The target is a hydrogenase maturation protease from Rhodothermus, and the sequence shown may be one domain of it.

Target sequence: MKMVIGLGHPLRGDDAAGLEVAALLQSQKPKGVQVLRATDPFRLLAWWEGAEMVIVCDAVCSGAAVGTLHRLDIETTPLPSTWRSVSSHGIGLADVITLAQQLGRMPRRLILYGIEGACFDPGAPLSPAVAEVLPQAAQAILQELPHA

Its site combines helical residues (F42, R43, L45, A46, D95, T98, L99, Q102 and L103) with loop residues (D40, E49, S88 to I91 and R105), placing nonpolar side chains among both acidic and basic ones. The binder is an 86-residue minibinder that meets the site mainly through helix 1 and helix 4.

Starting design: SFSKKFISLLLKYFFTGAPSEGRTDEDIKEASKQYKKYEKYMDEKGGNLTNEEIIKIIEEAIKNLPKISEEKKENADELIKVLKRQ

Predicted structure:
């Protein structure tokens, strides 16, 4: 099973970025791929059990320019200490990766797409720079999927 | 057995929560007290909790802490299933 997971919160500014990328992907009805969305990253532990490939799209604060699209292949590149996922549940995506590694529940391949955000305030809209990169992010993710 | 970091993350997730879960300041303070109690207990055991002990802690969080969201309860049930299969 191959899956794409958009993480974020729909009502907290740029934290909606991953959810919007997932929505763009779902509208293209990619074959052989399950597209999922979550606000609580803890859900990934159950979802990616036995998965061949998982791509997670999330908003990040790493110090890069707003709208920067980051790609990390976790099997070949460790998560850098400067990577900070936004979290509303006390743990973030990096923490969930730690949990999955110790539970022996990592997917065979995990790719992270991070979209650098600027504003995460309740009720805020997406920043223009973030909104402009969403189609590029969706297209880059589709290119990871050989039969999409 | 699981690392101290793993157990600490679970305690953080289940015993502390974002205000978006509807918790009052008093609820958050009580959950923080319980988190600190388990953190101290874990330090005394050197981080060596069995799967059964971890399951019991998760079940206690669901039963005794106020205003745990339905999503967090569902996630707890899935984690308990995972721990029982190991």
């Amino acid at each position: 099973m191959k899956m794409v997971i958009g993480l974020g919160h729909p009502l907290r500014g740029d934290d909606a970025a991953g959810l919007e990328v997932a929505a763009l992907l779902q509208s293209q009805k990619p074959k052989g791929v399950q597209v999922l969305r979550a606000t609580d990253p803890f859900r990934l532990l159950a979802w990616w059990e036995g998965a061949e490939m998982v791509i997670v799209c999330d908003a990040v604060c790493s110090g890069a320019a707003v709208g920067t699209l980051h790609r990390l292949d976790i099997e070949t590149t460790p998560l850098p200490s400067t990577w900070r996922s936004v979290s509303s549940h006390g743990i973030g995506l990096a923490d969930v990766i730690t949990l999955a590694q110790q539970l022996g529940r990592m997917p065979r391949r995990l790719i992270l797409y991070g979209i650098e955000g600027a504003c995460f305030d309740p009720g805020a809209p997406l920043s223009p720079a973030v909104a402009e990169v969403l189609p590029q992010a969706a297209q880059a993710i589709l290119q990871e999927l050989p039969h999409a | 057995s699981f690392s101290k970091k793993f157990i600490s993350l679970l305690l953080k997730y289940f015993f502390t929560g974002a205000p978006s879960e509807g918790r009052t300041d008093e609820d958050i303070k009580e959950a923080s007290k319980q988190y600190k109690k388990y953190e101290k207990y874990m330090d005394e055991k050197g981080g060596n909790l069995t799967n059964e002990e971890i399951i019991k802690i998760i079940e206690e969080a669901i039963k005794n802490l106020p205003k745990i969201s339905e999503e967090k309860k569902e996630n707890a049930d899935e984690l308990i299933k995972v721990l029982k299969r190991q």

Every structure here is computed, and every binding outcome is inferred from those models rather than measured. Each variant is compared with the reference, the best design so far, which is initially the starting design. Changed positions always belong to the binder.

Variant 1 changes E to K at position 71 and N to P at position 75, and is a far poorer predicted binder. In the reference, both sit in helix 4: E71 lies against target D40 and R43, while N75 hydrogen-bonds to D40 and touches F42. The variant has no reliable placement on the target. Proline cannot make that hydrogen bond and may distort the helix, but the two changes cannot be separated.

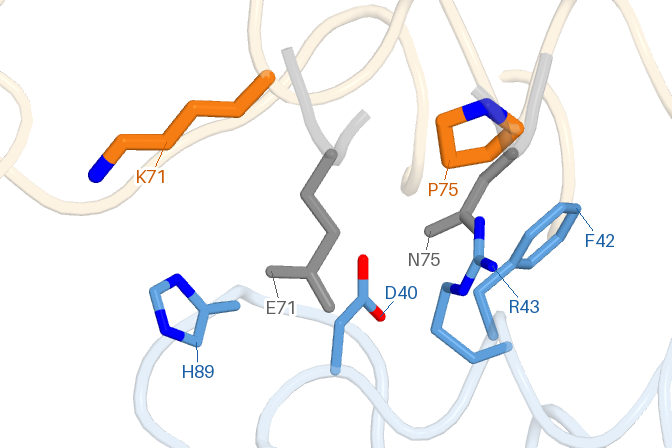
N to P at 75 and E to K at 71 near target D40, F42, R43 and H89, with old side chains gray, new ones orange and target residues blue. In every panel, a dashed line is a polar contact in that particular model; a bond that most other predictions lack is treated as absent in the text.

Variant 2, with F to Y at position 2 and E to R at position 71, is expected to reduce affinity. In the N-terminal loop, tyrosine keeps the phenylalanine's contacts with target Q102 and L103. Arginine removes the like-charge pairing with target D40 but creates one with R43. That repulsion is a plausible cause, although the tyrosine may contribute.

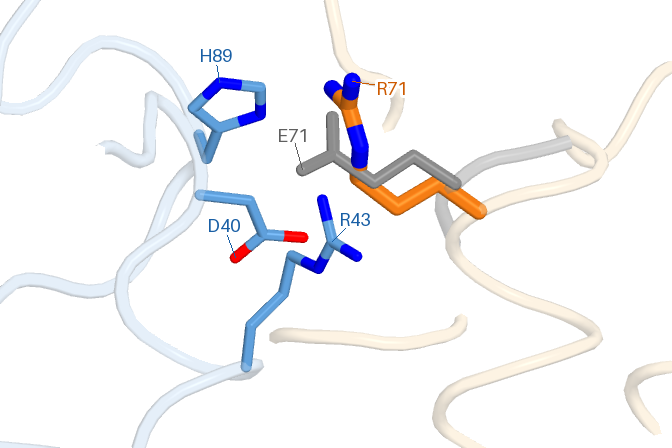
E to R at 71, with target D40, R43 and H89.

In variant 3, Y to N at position 13 and A to S at position 18 are together predicted to be very harmful. Y13, in helix 1, hydrogen-bonds to target D40 and rests against F42 and I91, while loop residue A18 touches target S88. The model cannot place this variant with confidence. Losing the aromatic ring is a likely cause, though it is not isolated here.

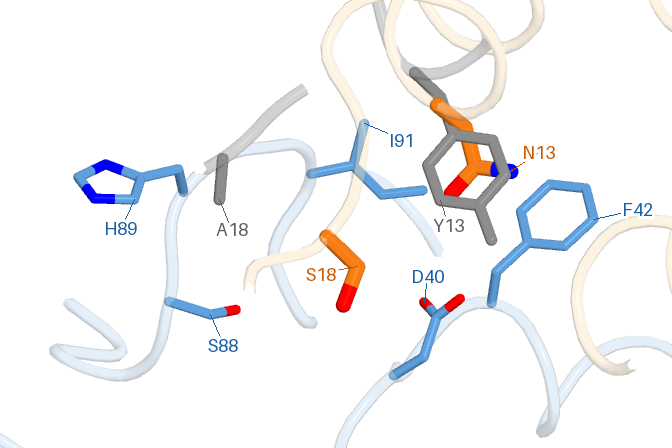
Y to N at 13 and A to S at 18, with target D40, F42, S88, H89 and I91.

Variant 4 changes only Y to I at position 13 and is a much poorer predicted binder. Again no dependable pose emerges. Isoleucine is nonpolar but short and branched, with no hydroxyl to offer target D40, which suggests that hydrophobicity alone is insufficient here.

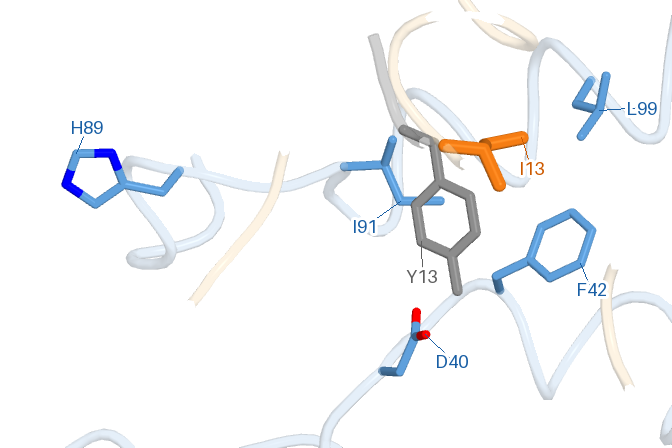
Y to I at 13, with target D40, F42, H89, I91 and L99.

Variant 5 pairs E to K at position 71 with L to T at position 79, and is expected to reduce affinity sharply. L79 in helix 4 normally touches target L103, and threonine offers less nonpolar surface, while lysine would bring positive charge toward target R43. The pose is too uncertain to show which matters more.

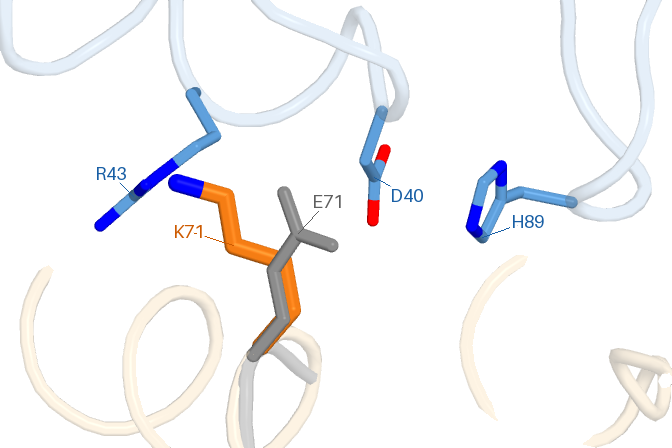
E to K at 71, laid onto the earlier design's pose, with target D40, R43 and H89.

R to K at position 85, variant 6, is predicted to be harmless but no improvement. The arginine, late in helix 4, sits near the like-charged target R105, whereas lysine makes no lasting target contact. Removing that pairing brings no evident benefit, and the starting design remains the reference.

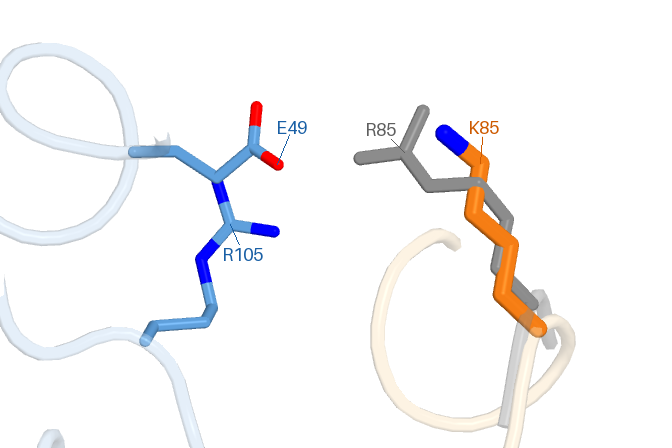
R to K at 85, with target E49 and R105.

Variant 7 combines L to E at position 9 with A to M at position 18 and is a far poorer predicted binder. L9 in helix 1 lies against target D95, T98 and L99, and A18 against S88. No trustworthy complex is obtained. Glutamate would plausibly be repelled by D95, although the bulkier residue at 18 could also interfere.

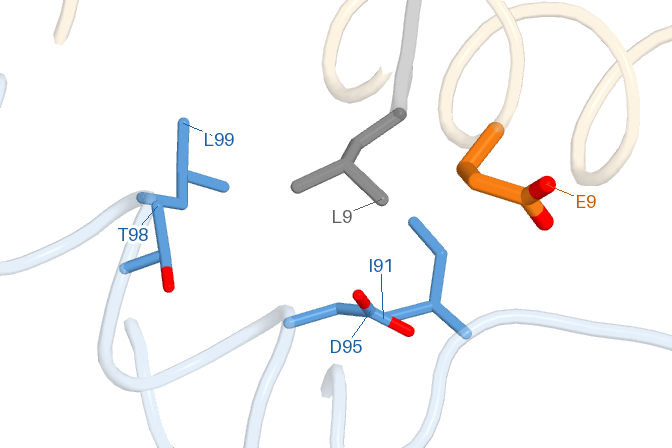
L to E at 9, with target I91, D95, T98 and L99.

Variant 8, with T to S at position 16 and V to M at position 82, is expected to enhance affinity. Loop position 16 has no persistent target contact before or after. In helix 4, V82 touches only target R105, whereas M82 reaches L45 and A46 and has a backbone hydrogen bond with R105. The longer, flexible side chain probably helps by covering more nonpolar surface, though it is not tested alone. Both changes are carried forward in the new reference.

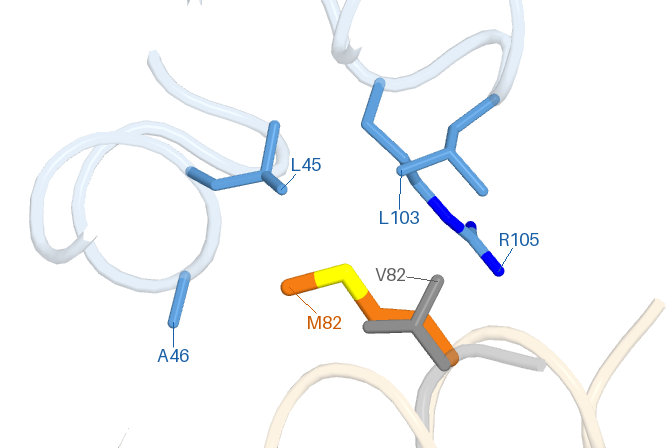
V to M at 82, with target L45, A46, L103 and R105.

L to Y at position 9 makes variant 9 a much poorer predicted binder. Tyrosine keeps contact with target D95 but loses T98 and L99. Elsewhere, binder S3 loses its backbone hydrogen bond to Q102, and binder E71 no longer rests on R43. The rigid ring seems to fit badly enough to disturb both helices' seating.

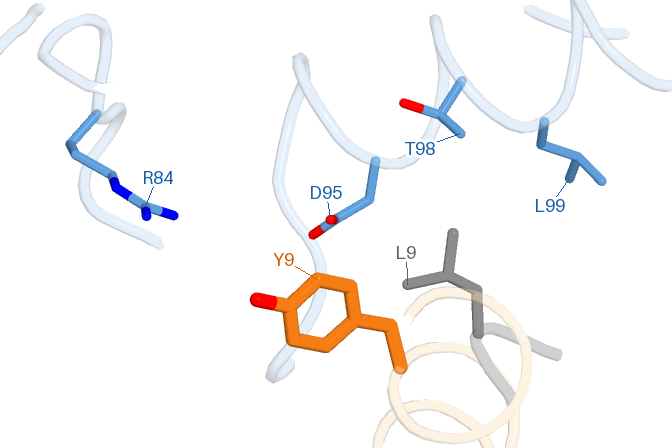
L to Y at 9, with target R84, D95, T98 and L99.

Variant 10 carries L to W at position 10 and E to K at position 21, a pair predicted to be very harmful. L10 in helix 1 fits against target F42 and L99, while loop residue E21 has no regular target contact. The variant's placement is unresolved. Crowding by tryptophan is a reasonable guess, but an effect of the charge reversal cannot be excluded.

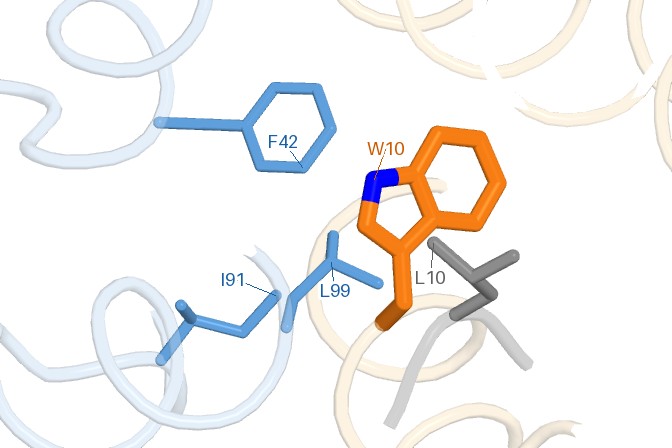
L to W at 10, with target F42, I91 and L99.

With S to A at position 20 and E to K at position 71, variant 11 is a poorer predicted binder. The loop change removes only a faint contact with target S88. Lysine gives up the glutamate's contacts with target D40 and R43 and sits near R43's like charge. Every variant with a positive residue at 71 has fared worse, which suggests repulsion, although each includes a second change.

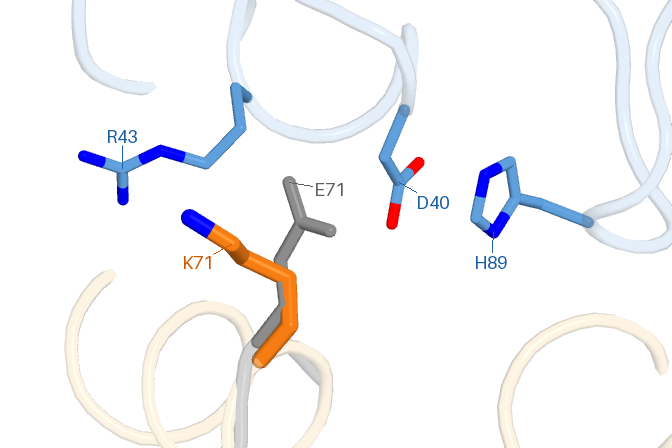
E to K at 71, with target D40, R43 and H89.

Variant 12 changes F to W at position 6 and is expected to reduce affinity. F6 in helix 1 spans target L99, Q102 and L103, but tryptophan touches only Q102. Binder S3 also loses both hydrogen bonds to Q102, and binder K5 leaves T98. The larger ring apparently unseats the start of the helix.

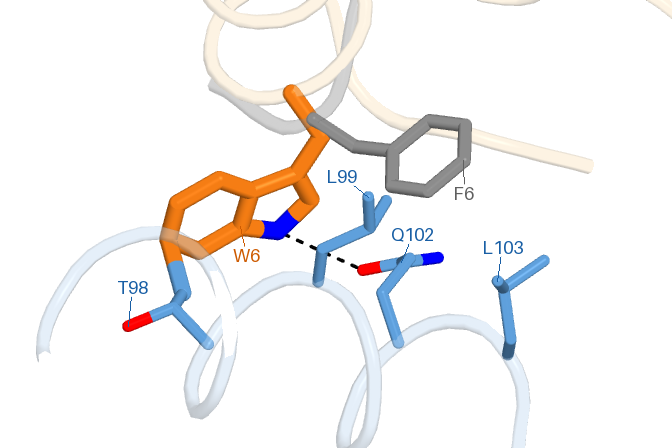
F to W at 6, with target T98, L99, Q102 and L103.

Y to W at position 13, variant 13, is predicted to be very harmful. Tryptophan still hydrogen-bonds to target D40 and touches F42 and I91, losing only its packing against D40, while binder M82 gains contact with R105. These contacts do not explain so large a decline. Together with the isoleucine and asparagine variants, it suggests a close requirement for tyrosine's shape.

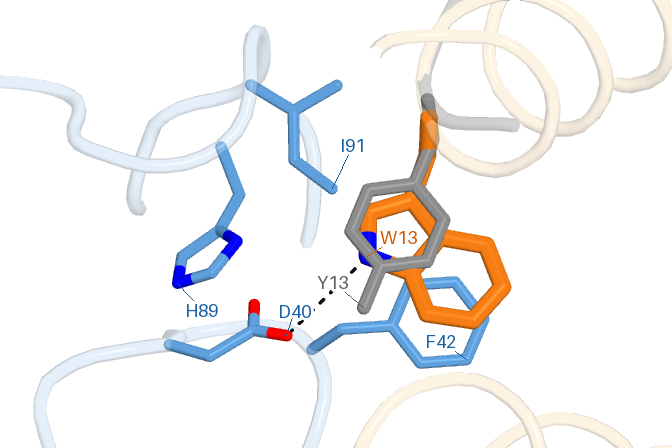
Y to W at 13, with target D40, F42, H89 and I91.

Variant 14, E to Q at position 71, is expected to leave affinity about unchanged. Glutamine keeps contact with target D40 and R43, removes the like-charge pairing with D40 and hydrogen-bonds to R43. Between an acid and a base, a neutral amide seems to serve as well as glutamate. The reference keeps E71.

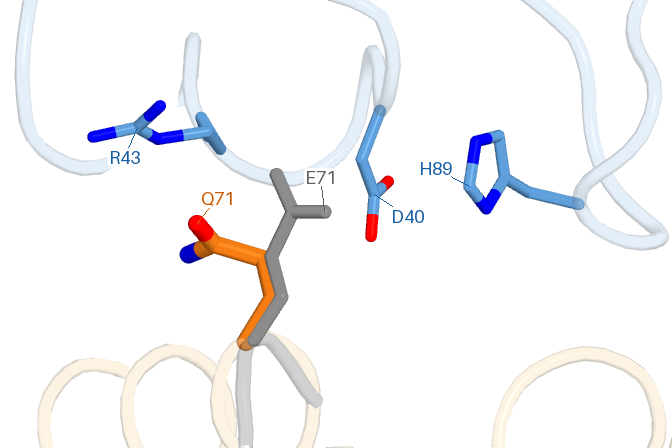
E to Q at 71, with target D40, R43 and H89.

In variant 15, L to R at position 9 is predicted to be harmless, without a gain. Arginine trades leucine's packing for a salt bridge with target D95 and a hydrogen bond to the backbone of target G90. Binder F2 gains contact with L99, and binder F6 with D95 and T98, but binder S3 loses its bonds to Q102 and binder K5 leaves T98. Gains and losses appear to balance, and L9 stays.

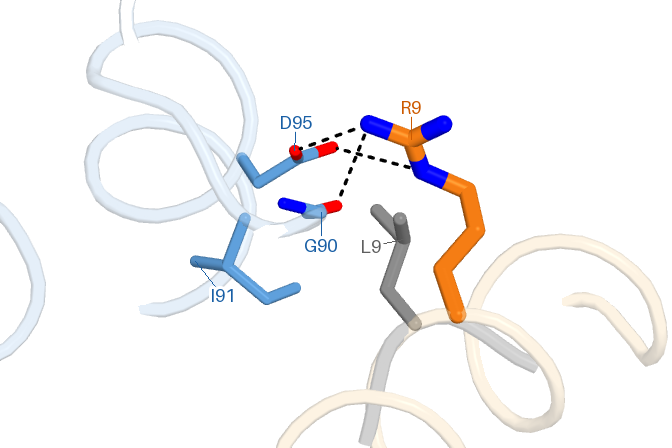
L to R at 9, with the old binder laid onto the new pose and target G90, I91 and D95.

Variant 16 applies R to K at position 85 to the current reference and is an equally good predicted binder. Here R85 forms a salt bridge with target E49 while lying near R105. Lysine only grazes E49 and avoids R105, and binder M82 gains contact with R105. Attraction and repulsion may be lost together. The change is not kept.

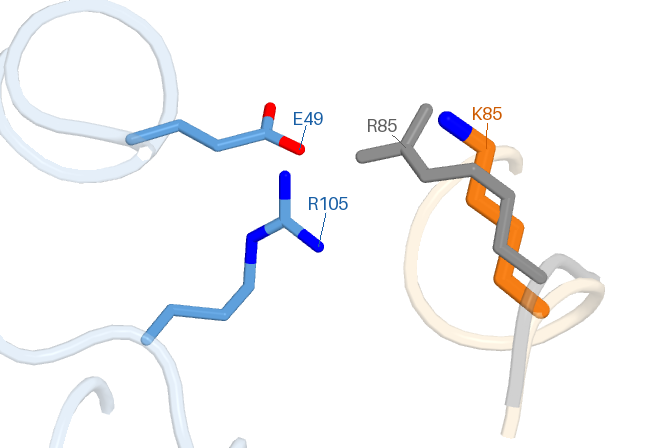
R to K at 85, with target E49 and R105.

Variant 17, L to I at position 10, is a better predicted binder. Leucine contacts target F42 and L99, whereas isoleucine merely brushes L99, and binder M82 gains contact with R105. The contacts do not clearly explain the improvement, though a more compact side chain may let its neighbors settle. This variant becomes the reference.

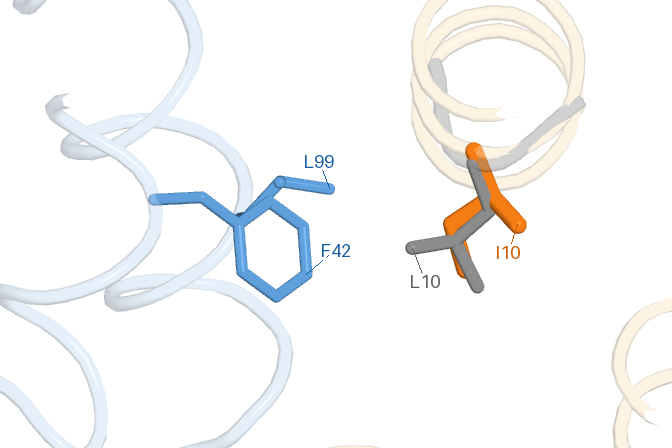
L to I at 10, with target F42 and L99.

F to I at position 6, variant 18, is expected to reduce affinity. Isoleucine retains target L99 and Q102 but misses L103. Binder S3 loses both bonds to Q102 and binder L79 loses L103, although binder M82 gains a backbone hydrogen bond with R105. Since both larger and smaller replacements lose L103, phenylalanine appears well matched to this surface.

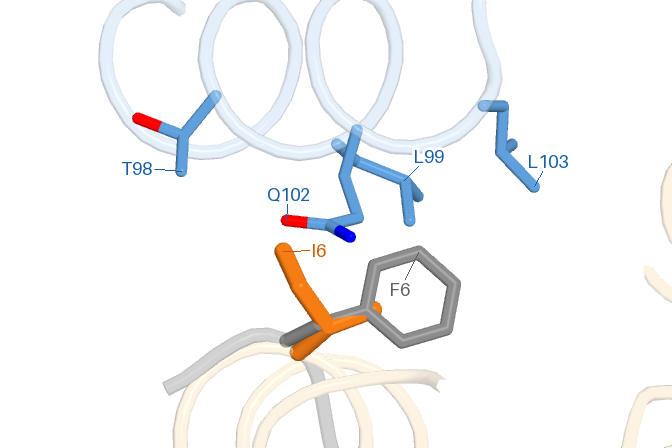
F to I at 6, with target T98, L99, Q102 and L103.

The best design overall is variant 17, carrying L to I at position 10, T to S at position 16 and V to M at position 82. It is a far better predicted binder than the starting design, and its modelled interface is confident.

Final design: SFSKKFISLILKYFFSGAPSEGRTDEDIKEASKQYKKYEKYMDEKGGNLTNEEIIKIIEEAIKNLPKISEEKKENADELIKMLKRQ

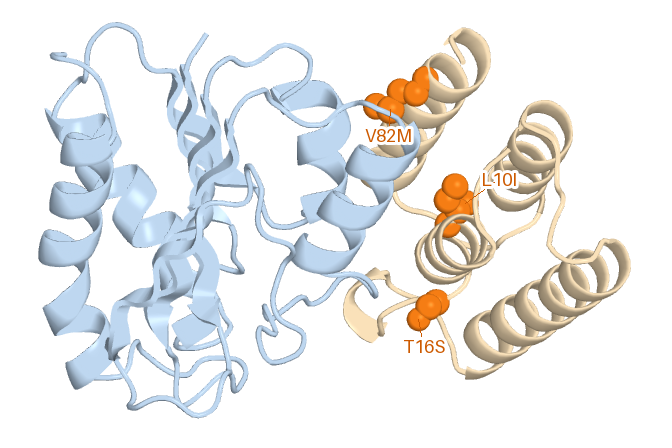
The whole final complex, with the target pale blue, the binder pale orange and side chains that differ from the start as orange spheres.

For this target, the predictions favor a helix 1 that presents phenylalanine at 6 to target L99, Q102 and L103, and tyrosine at 13 to D40, F42 and I91. Position 9 accepts leucine against D95, T98 and L99, or arginine paired with D95, and position 10 prefers isoleucine to leucine. On helix 4, they favor glutamate or glutamine at 71 beside target R43 and, less certainly, methionine at 82, which finally reaches L45, A46, L103 and R105. Binder N75 bonds to D40 and binder L79 covers F42 and L103, though neither is changed alone, while 85 accepts arginine or lysine. The predictions argue against replacing F6 or Y13 and against tyrosine at 9. On evidence from paired changes only, they also disfavor an acid at 9, tryptophan at 10, positive charge at 71, proline at 75 and threonine at 79.